Designing a minibinder against a GGDEF domain-containing protein

The surface this binder covers is built mainly from helices and loops, with hydrophobic patches lying among charged side chains. It belongs to a GGDEF domain-containing protein from a Candidatus Melainabacteria bacterium, and the binder is a two-helix chain of 67 residues. All structures and binding effects here are computed, not measured.

Target sequence: MSDDKKAKEAEFYRRIAELRSKNNQFPWTSGEIPIFELPKEQTKLHADAEAEDSHMSLDEIERRVLMDLVAPTYNFRTFYKRLNYELKRANRYDRALSLLVVAIDGLTDIGKSRGMEVHDNIVAAGAAVMLTSIRDIDLIGRCREDAFGIILPETPRSGAEVAAERIRTRLENYEVVIKGRSYLVSVSIGVSCFSGRPLVDSGYGQGPSVEDVFACAAEAVMFRMSNGGNGITFADELDMSRR

Starting binder: MSKEEKKKEKFEKLKKALEAMEEELNILYEYIKKNGGKSSKEIEEIVLRIVKYMKELWIQAFDLLWE

The two are predicted to dock like this:
Amino acid sequence: MSDDKKAKEAEFYRRIAELRSKNNQFPWTSGEIPIFELPKEQTKLHADAEAEDSHMSLDEIERRVLMDLVAPTYNFRTFYKRLNYELKRANRYDRALSLLVVAIDGLTDIGKSRGMEVHDNIVAAGAAVMLTSIRDIDLIGRCREDAFGIILPETPRSGAEVAAERIRTRLENYEVVIKGRSYLVSVSIGVSCFSGRPLVDSGYGQGPSVEDVFACAAEAVMFRMSNGGNGITFADELDMSRR
Amino acid sequence: MSKEEKKKEKFEKLKKALEAMEEELNILYEYIKKNGGKSSKEIEEIVLRIVKYMKELWIQAFDLLWE
């Protein structure tokens, strides 16, 4: 008899219901944003228990939780969590960390004029080139329909410049052929560098947040895209304090 | 409230919602893991919906940082 299993299932649904009750001011609990309905504890569990084996393995679930569906990279959720972890680690050990935001020039327009199949093929091809252009300890994730983030642990500004230039050069005039039509791509790269935590009166400061690092790199890549594309802009070359 | 203050407030709301959804996903994942990696089709669909919805919310959050 599975009294332990029934008790665990009841506790599981109790915890979910409790969490949703505490977050009732969030849009996803009010029906304003599409949300799922949790199964009723008894009726839905009985139906589920009568079903045969699951059609999805734990590995497949993990893949969908971690990876982008189009590009061979992490999805944004995973990338954001890893960036937060790496920033905390860099601050704790006073190590450098750099973030690249790599946007494929003109991809939004190609998607509108040629469709999502062409868009997705170009995204996947670009990501594959980026992936082969970085170290094993570097992390790449999809952060936008036309852009990727690349975390460069223990990498100061000079190292980030080398990595960014390698990626830019390998993608410059890169040809993707889809159904007999050629698409030339290039990338715009924004670079945000954390060179060490600041020293303040009471010791070391906290360093930048994930949001600050992303925003700086995003502004840099947008500047590059607006100024001819196919290039690299460092966030520290833009006067963020005078915006 | 300024335009920048409104963007920061919206971003923090999205971040808090995503953190709450992350906790829900972790609870579901641990349940599946404790059940030998097996789960009902309905629970699997809930997990996939959470993942999809979180992706949509993360895109919105990142777009606030992008613009």

Each variant is built on and compared with the reference, the best design so far. Its mutations carry forward only if it becomes the new reference. Residues belong to the binder unless marked as the target's.

Q: What do A17I, I27V and Y31H do to the starting design?

A: Predicted affinity is lower. In the reference, Ala17 grazes target Trp28, while Ile27 and Tyr31 both rest on target Phe12. Disturbing that cover may be costly, but the variant cannot be placed reliably.

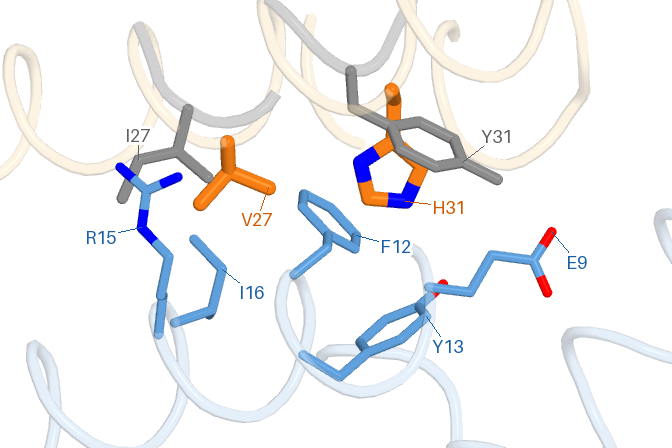
I27V and Y31H overlaid on the reference pose, with old side chains gray, new ones orange and target residues, including Phe12 and Ile16, blue. These views use one predicted model apiece and draw its polar contacts as dashes; the text goes by what most predictions agree on, which may be fewer bonds.

Q: How do A20V, S39A and W66F fare?

A: They are predicted to improve binding, giving a new reference. Ala20 meets only target Trp28, whereas Val20, in a shifted pose, adds target Leu19, Asn23 and Phe26, plausibly burying more nonpolar surface. Ala39 gains a backbone hydrogen bond to target Met56, and Phe66 keeps much of the tryptophan's packing.

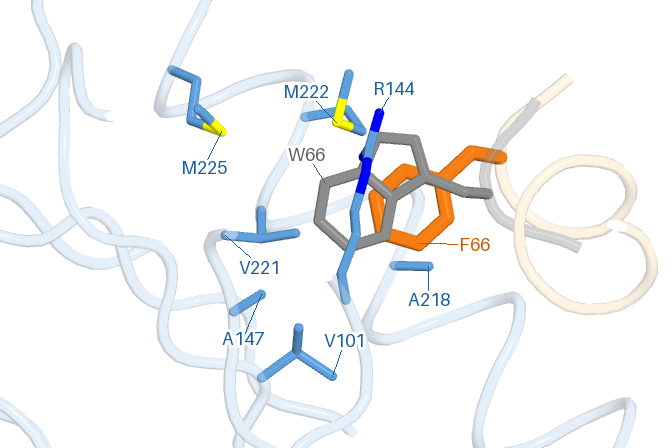
W66F beside target Arg144, Ala218, Val221 and Met222.

Q: What follows from Y29K, I46F and V47L?

A: Predicted affinity is about unchanged, so the reference stays. Lys29 swaps the tyrosine's packing and hydrogen bond for a salt bridge to target Glu62. Phe46 adds target Phe12, and Leu47 keeps target Ile61. The loss of backbone hydrogen bonds from the binder's loop may offset the gains.

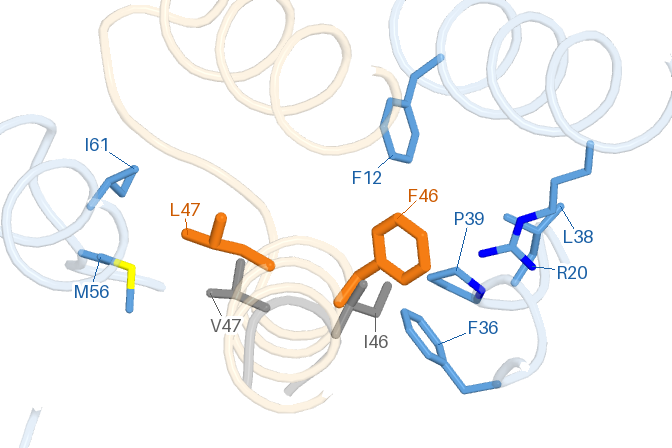
I46F and V47L near target Phe12, Phe36 and Ile61.

Q: What about K13S, E22A and F62M?

A: This variant is expected to be a much weaker binder, and its pose is uncertain. Lys13 only brushes the target, but Glu22 forms salt bridges with target Arg77 and Lys81, which alanine cannot. Met62 also removes a ring from beside target Phe76 and Phe214. Either loss could contribute.

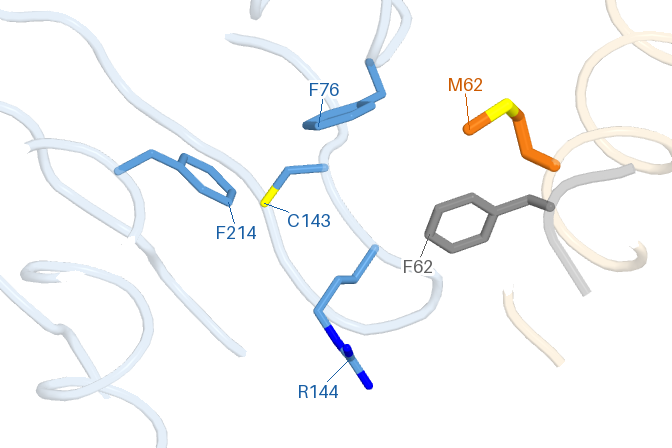
F62M among target Phe76, Cys143, Arg144 and Phe214.

Q: How does the binder respond to K13I, K16M and K41N?

A: Predicted affinity is far lower. In the reference, Lys16 lies against target Phe26, which Lys13 skims, and Lys41 meets target His55. Every mutation removes positive charge, but without a dependable pose the cause stays open.

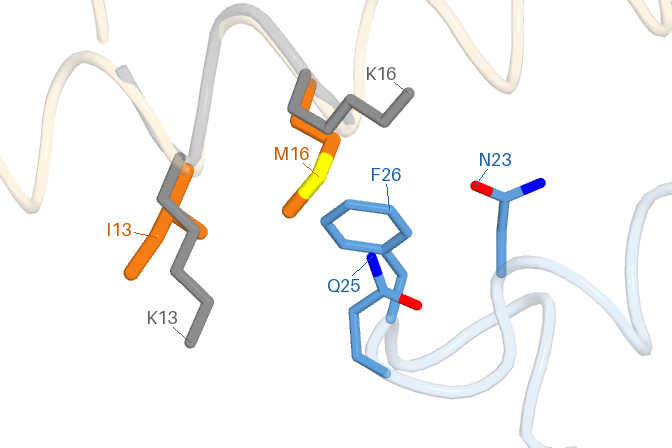
K16M and K13I overlaid on the reference pose, near target Asn23 and Phe26.

Q: What is the effect of Y31E and I43T?

A: The pair is predicted to impair binding. Tyr31 lies across target Lys8, Glu9 and Phe12, whereas Glu31 finds no lasting partner, and the pose moves. Position 43 has no stable contact in either design, so the missing ring is the likelier cause.

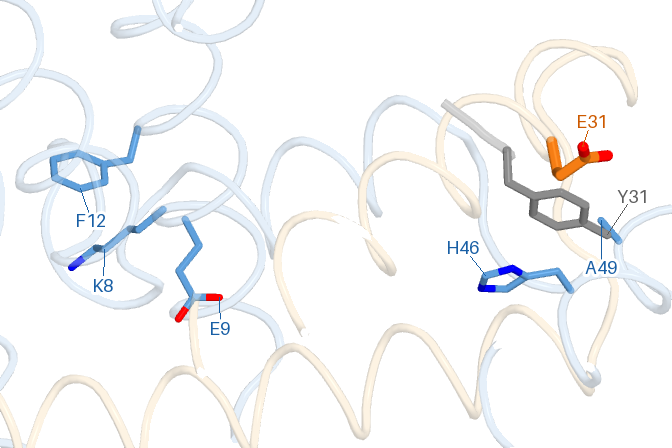
Y31E beside target Lys8, Glu9 and Phe12.

Q: What happens with K41L and L65Y?

A: A much weaker binder is expected. Lys41 touches target His55 in the reference, and Leu65 touches target Phe214. Tyrosine may be too bulky or polar there, though no reliable pose is available to check.

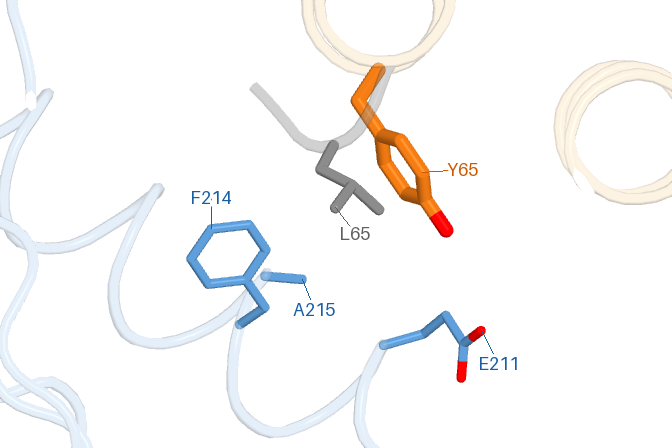
L65Y overlaid on the reference pose, near target Glu211, Phe214 and Ala215.

Q: How do E22R, R49M and I50G compare with the reference?

A: They are predicted to impair binding severely, leaving the placement unresolved. Arg22 would bring positive charge toward target Arg77 and Lys81. Met49 lacks the group arginine uses to hydrogen-bond to the backbone of target Ile35. Gly50 has no side chain for target Phe36 and may loosen its helix.

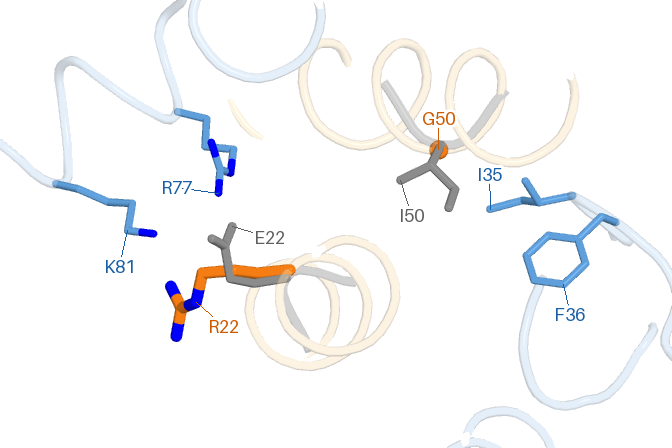
E22R and I50G overlaid on the reference pose, with target Phe36, Arg77 and Lys81.

Q: What comes of I27Q, G37L and F66L?

A: Predicted affinity is much lower, with no trustworthy pose. Gln27 puts a polar group near target Phe12, and Leu66 removes a ring from target Val221 and Met222. Leu37 may strain the loop where glycine's backbone bonds to target Leu58. These effects cannot be separated.

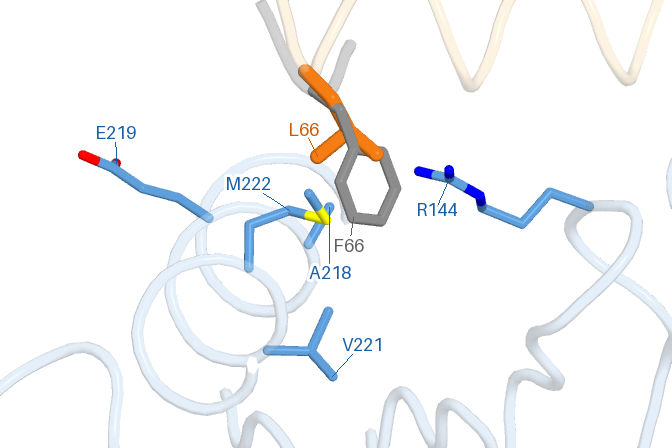
F66L beside target Arg144, Ala218, Val221 and Met222.

Q: What do E24I, K52R and F62V bring?

A: The variant is expected to be a stronger binder and becomes the reference. Glu24 has polar links to target Arg20 and Trp28; Ile24 instead nestles against target Leu19, Phe36 and Leu38. That hydrophobic fit may outweigh Val62's lost contact with target Cys143 and Phe214. Position 52 stays unengaged.

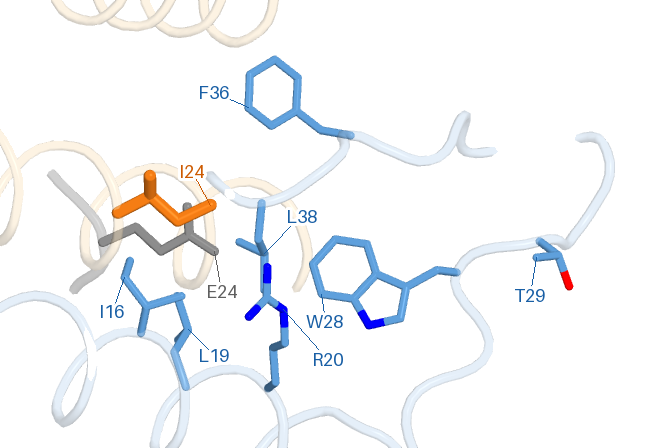
E24I among target Leu19, Arg20, Trp28, Phe36 and Leu38.

Q: And E22D with R49S?

A: Predicted affinity is higher, and both mutations are kept. The shorter Asp22 preserves the salt bridges to target Arg77 and Lys81, while Ser49 gives up arginine's contact with target Phe36. Asn35 gains a hydrogen bond to target His46, but the contacts do not clearly explain the improvement.

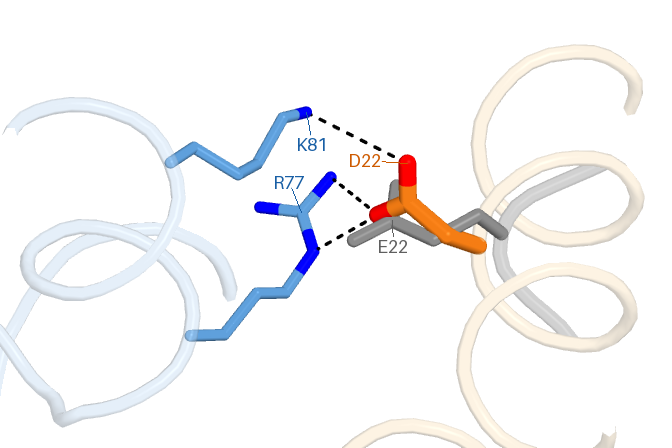
E22D beside target Arg77 and Lys81.

Q: How do E23M, E30I and V47L affect binding?

A: They are predicted to impair it. Glu23 and Glu30 pair with target Lys22 and Arg15 respectively, and their nonpolar replacements cannot. Leu47 sits more firmly on target Ile61 in a shifted pose, apparently without making up for those salt bridges.

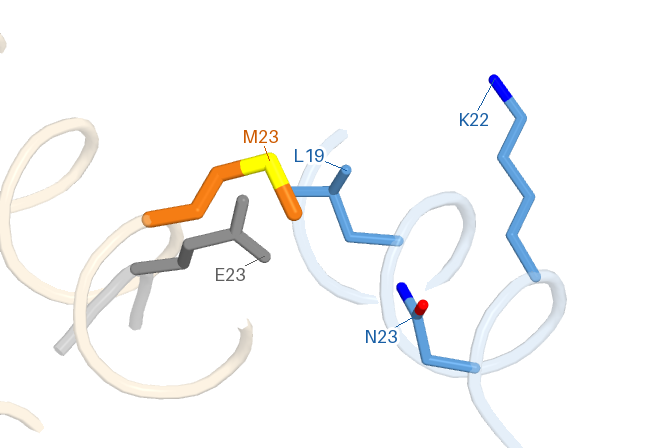
E23M near target Leu19, Lys22 and Asn23.

Q: What results from K38I and Y53Q?

A: A weaker binder is expected. Ile38 exchanges lysine's salt bridge to target Glu52 for contact with target Ala47 and His55. Gln53 only skims target Ile35, where the tyrosine ring rests. Either change could be responsible.

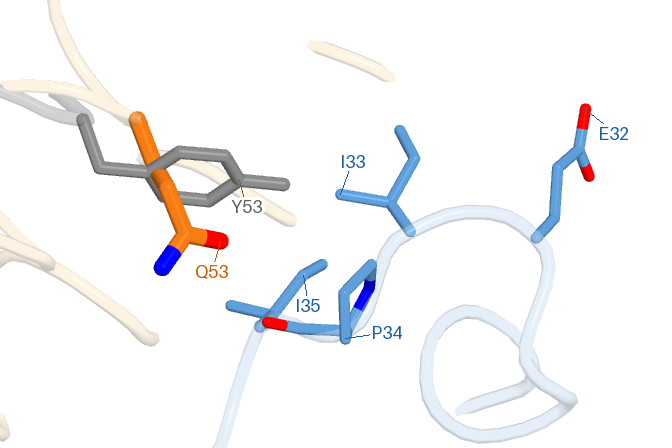
Y53Q beside target Pro34 and Ile35.

Q: Where do K41Y, E44F and Y53L lead?

A: Predicted affinity is far lower. The pose shifts, and the previously unengaged position 41 gains a backbone hydrogen bond to target Ser54. However, Phe44 loses glutamate's hydrogen bond to the backbone of target Met56, and Leu53 leaves target Ile35. Both losses may loosen the hold on the target's loops.

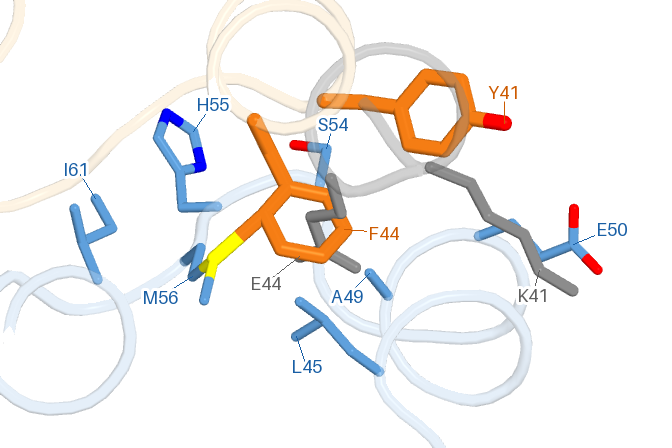
E44F and K41Y near target Ser54, His55 and Met56.

Q: What changes with K10R, F11Y and I27A?

A: The mutations are predicted to improve binding and join the reference. Unlike lysine, Arg10 reaches the backbone of target Gly31. Tyr11 keeps a ring against target Glu211 and adds a hydrogen bond. These gains may compensate for Ala27, which retains target Phe12 but loses target Arg15 and Ile16.

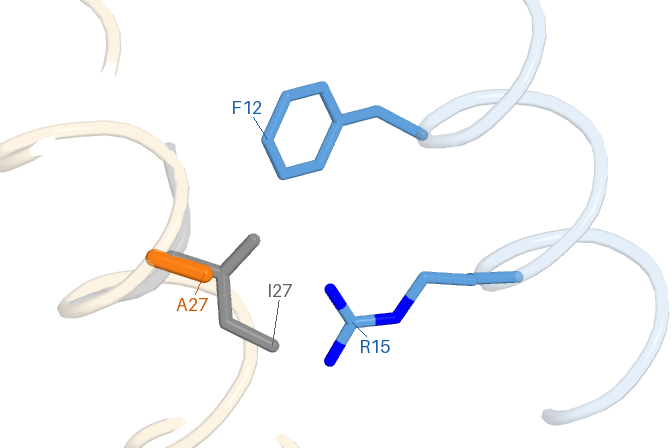
I27A near target Phe12 and Arg15, with the old binder overlaid on the new pose.

Q: How does the pair Y29I and I43T fare?

A: Predicted affinity is higher, making this the reference. Ile29 leaves the tyrosine's partners, target Leu58 and Glu62, for the nonpolar target Val65. Thr43 trades contact with target Glu9 for a hydrogen bond to the backbone of target Leu45. That bond is absent in the Y31E variant, so it seems to depend on context.

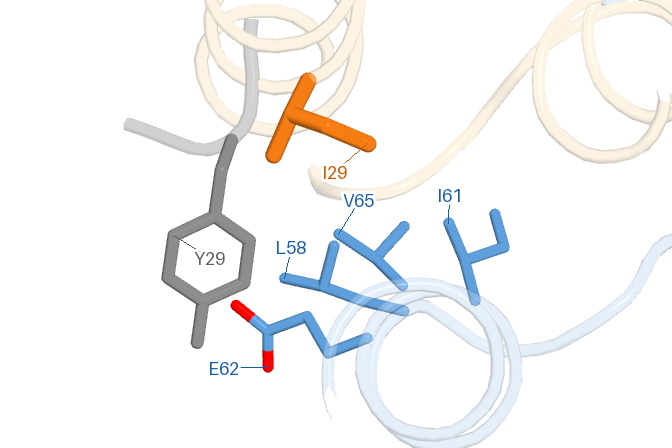
Y29I among target Leu58, Ile61, Glu62 and Val65.

Q: What do R10S and K15E do?

A: The variant is expected to be a weaker binder. Ser10 loses arginine's hydrogen bond, which in this reference goes to the backbone of target Glu32. Lys15 bonds to target Tyr80 and pairs with target Glu211, whereas Glu15 sets acid beside acid, probably causing repulsion.

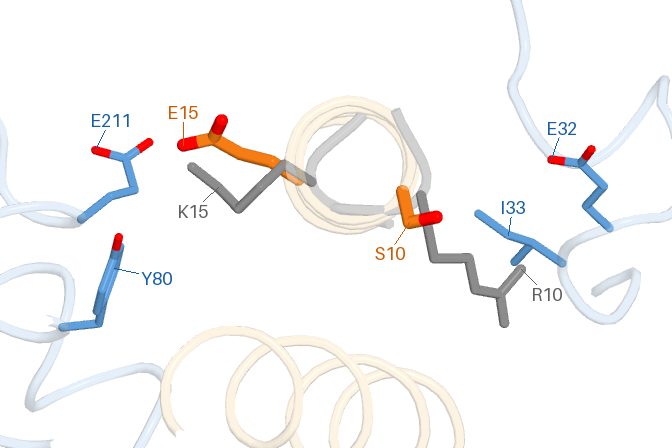
K15E and R10S near target Glu32, Tyr80 and Glu211.

The best design overall carries K10R, F11Y, A20V, E22D, E24I, I27A, Y29I, S39A, I43T, R49S, K52R, F62V and W66F. Its predicted affinity is far higher than the starting binder's, and its interface is modelled with confidence.

Final binder: MSKEEKKKERYEKLKKALEVMDEILNALIEYIKKNGGKASKETEEIVLSIVRYMKELWIQAVDLLFE

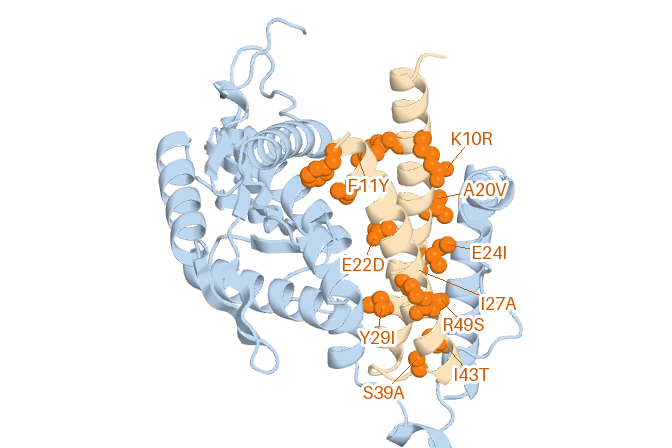
The final complex, with the target pale blue, the binder pale orange and side chains that differ from the start as orange spheres.

Against this target, the predictions favor broad hydrophobic contact supported by matched charges, although no variant isolates a single mutation. Branched nonpolar side chains suit binder position 20 against target Phe26 and Trp28, position 24 against target Leu19 and Leu38, and position 29 against target Val65. Aromatic rings suit position 31 by target Lys8 and Glu9, position 53 by target Pro34, and position 66 by target Val221 and Met222. Trp58, never varied, covers target Phe76 and Tyr80, while positions 27 and 62 can accommodate smaller residues.

Among polar contacts, the predictions favor acids at binder position 22, facing target Arg77 and Lys81, and at position 30, facing target Arg15. Lys15 and Tyr11 complement target Glu211, and Arg10, Thr43 and Glu44 hydrogen-bond to the backbone of target loops. The predictions disfavor variants that put like charges together, remove these acids or replace the tyrosines at 31 and 53. Every variant replacing Lys13 or Lys41 is also expected to bind much more weakly, though the contacts do not show why.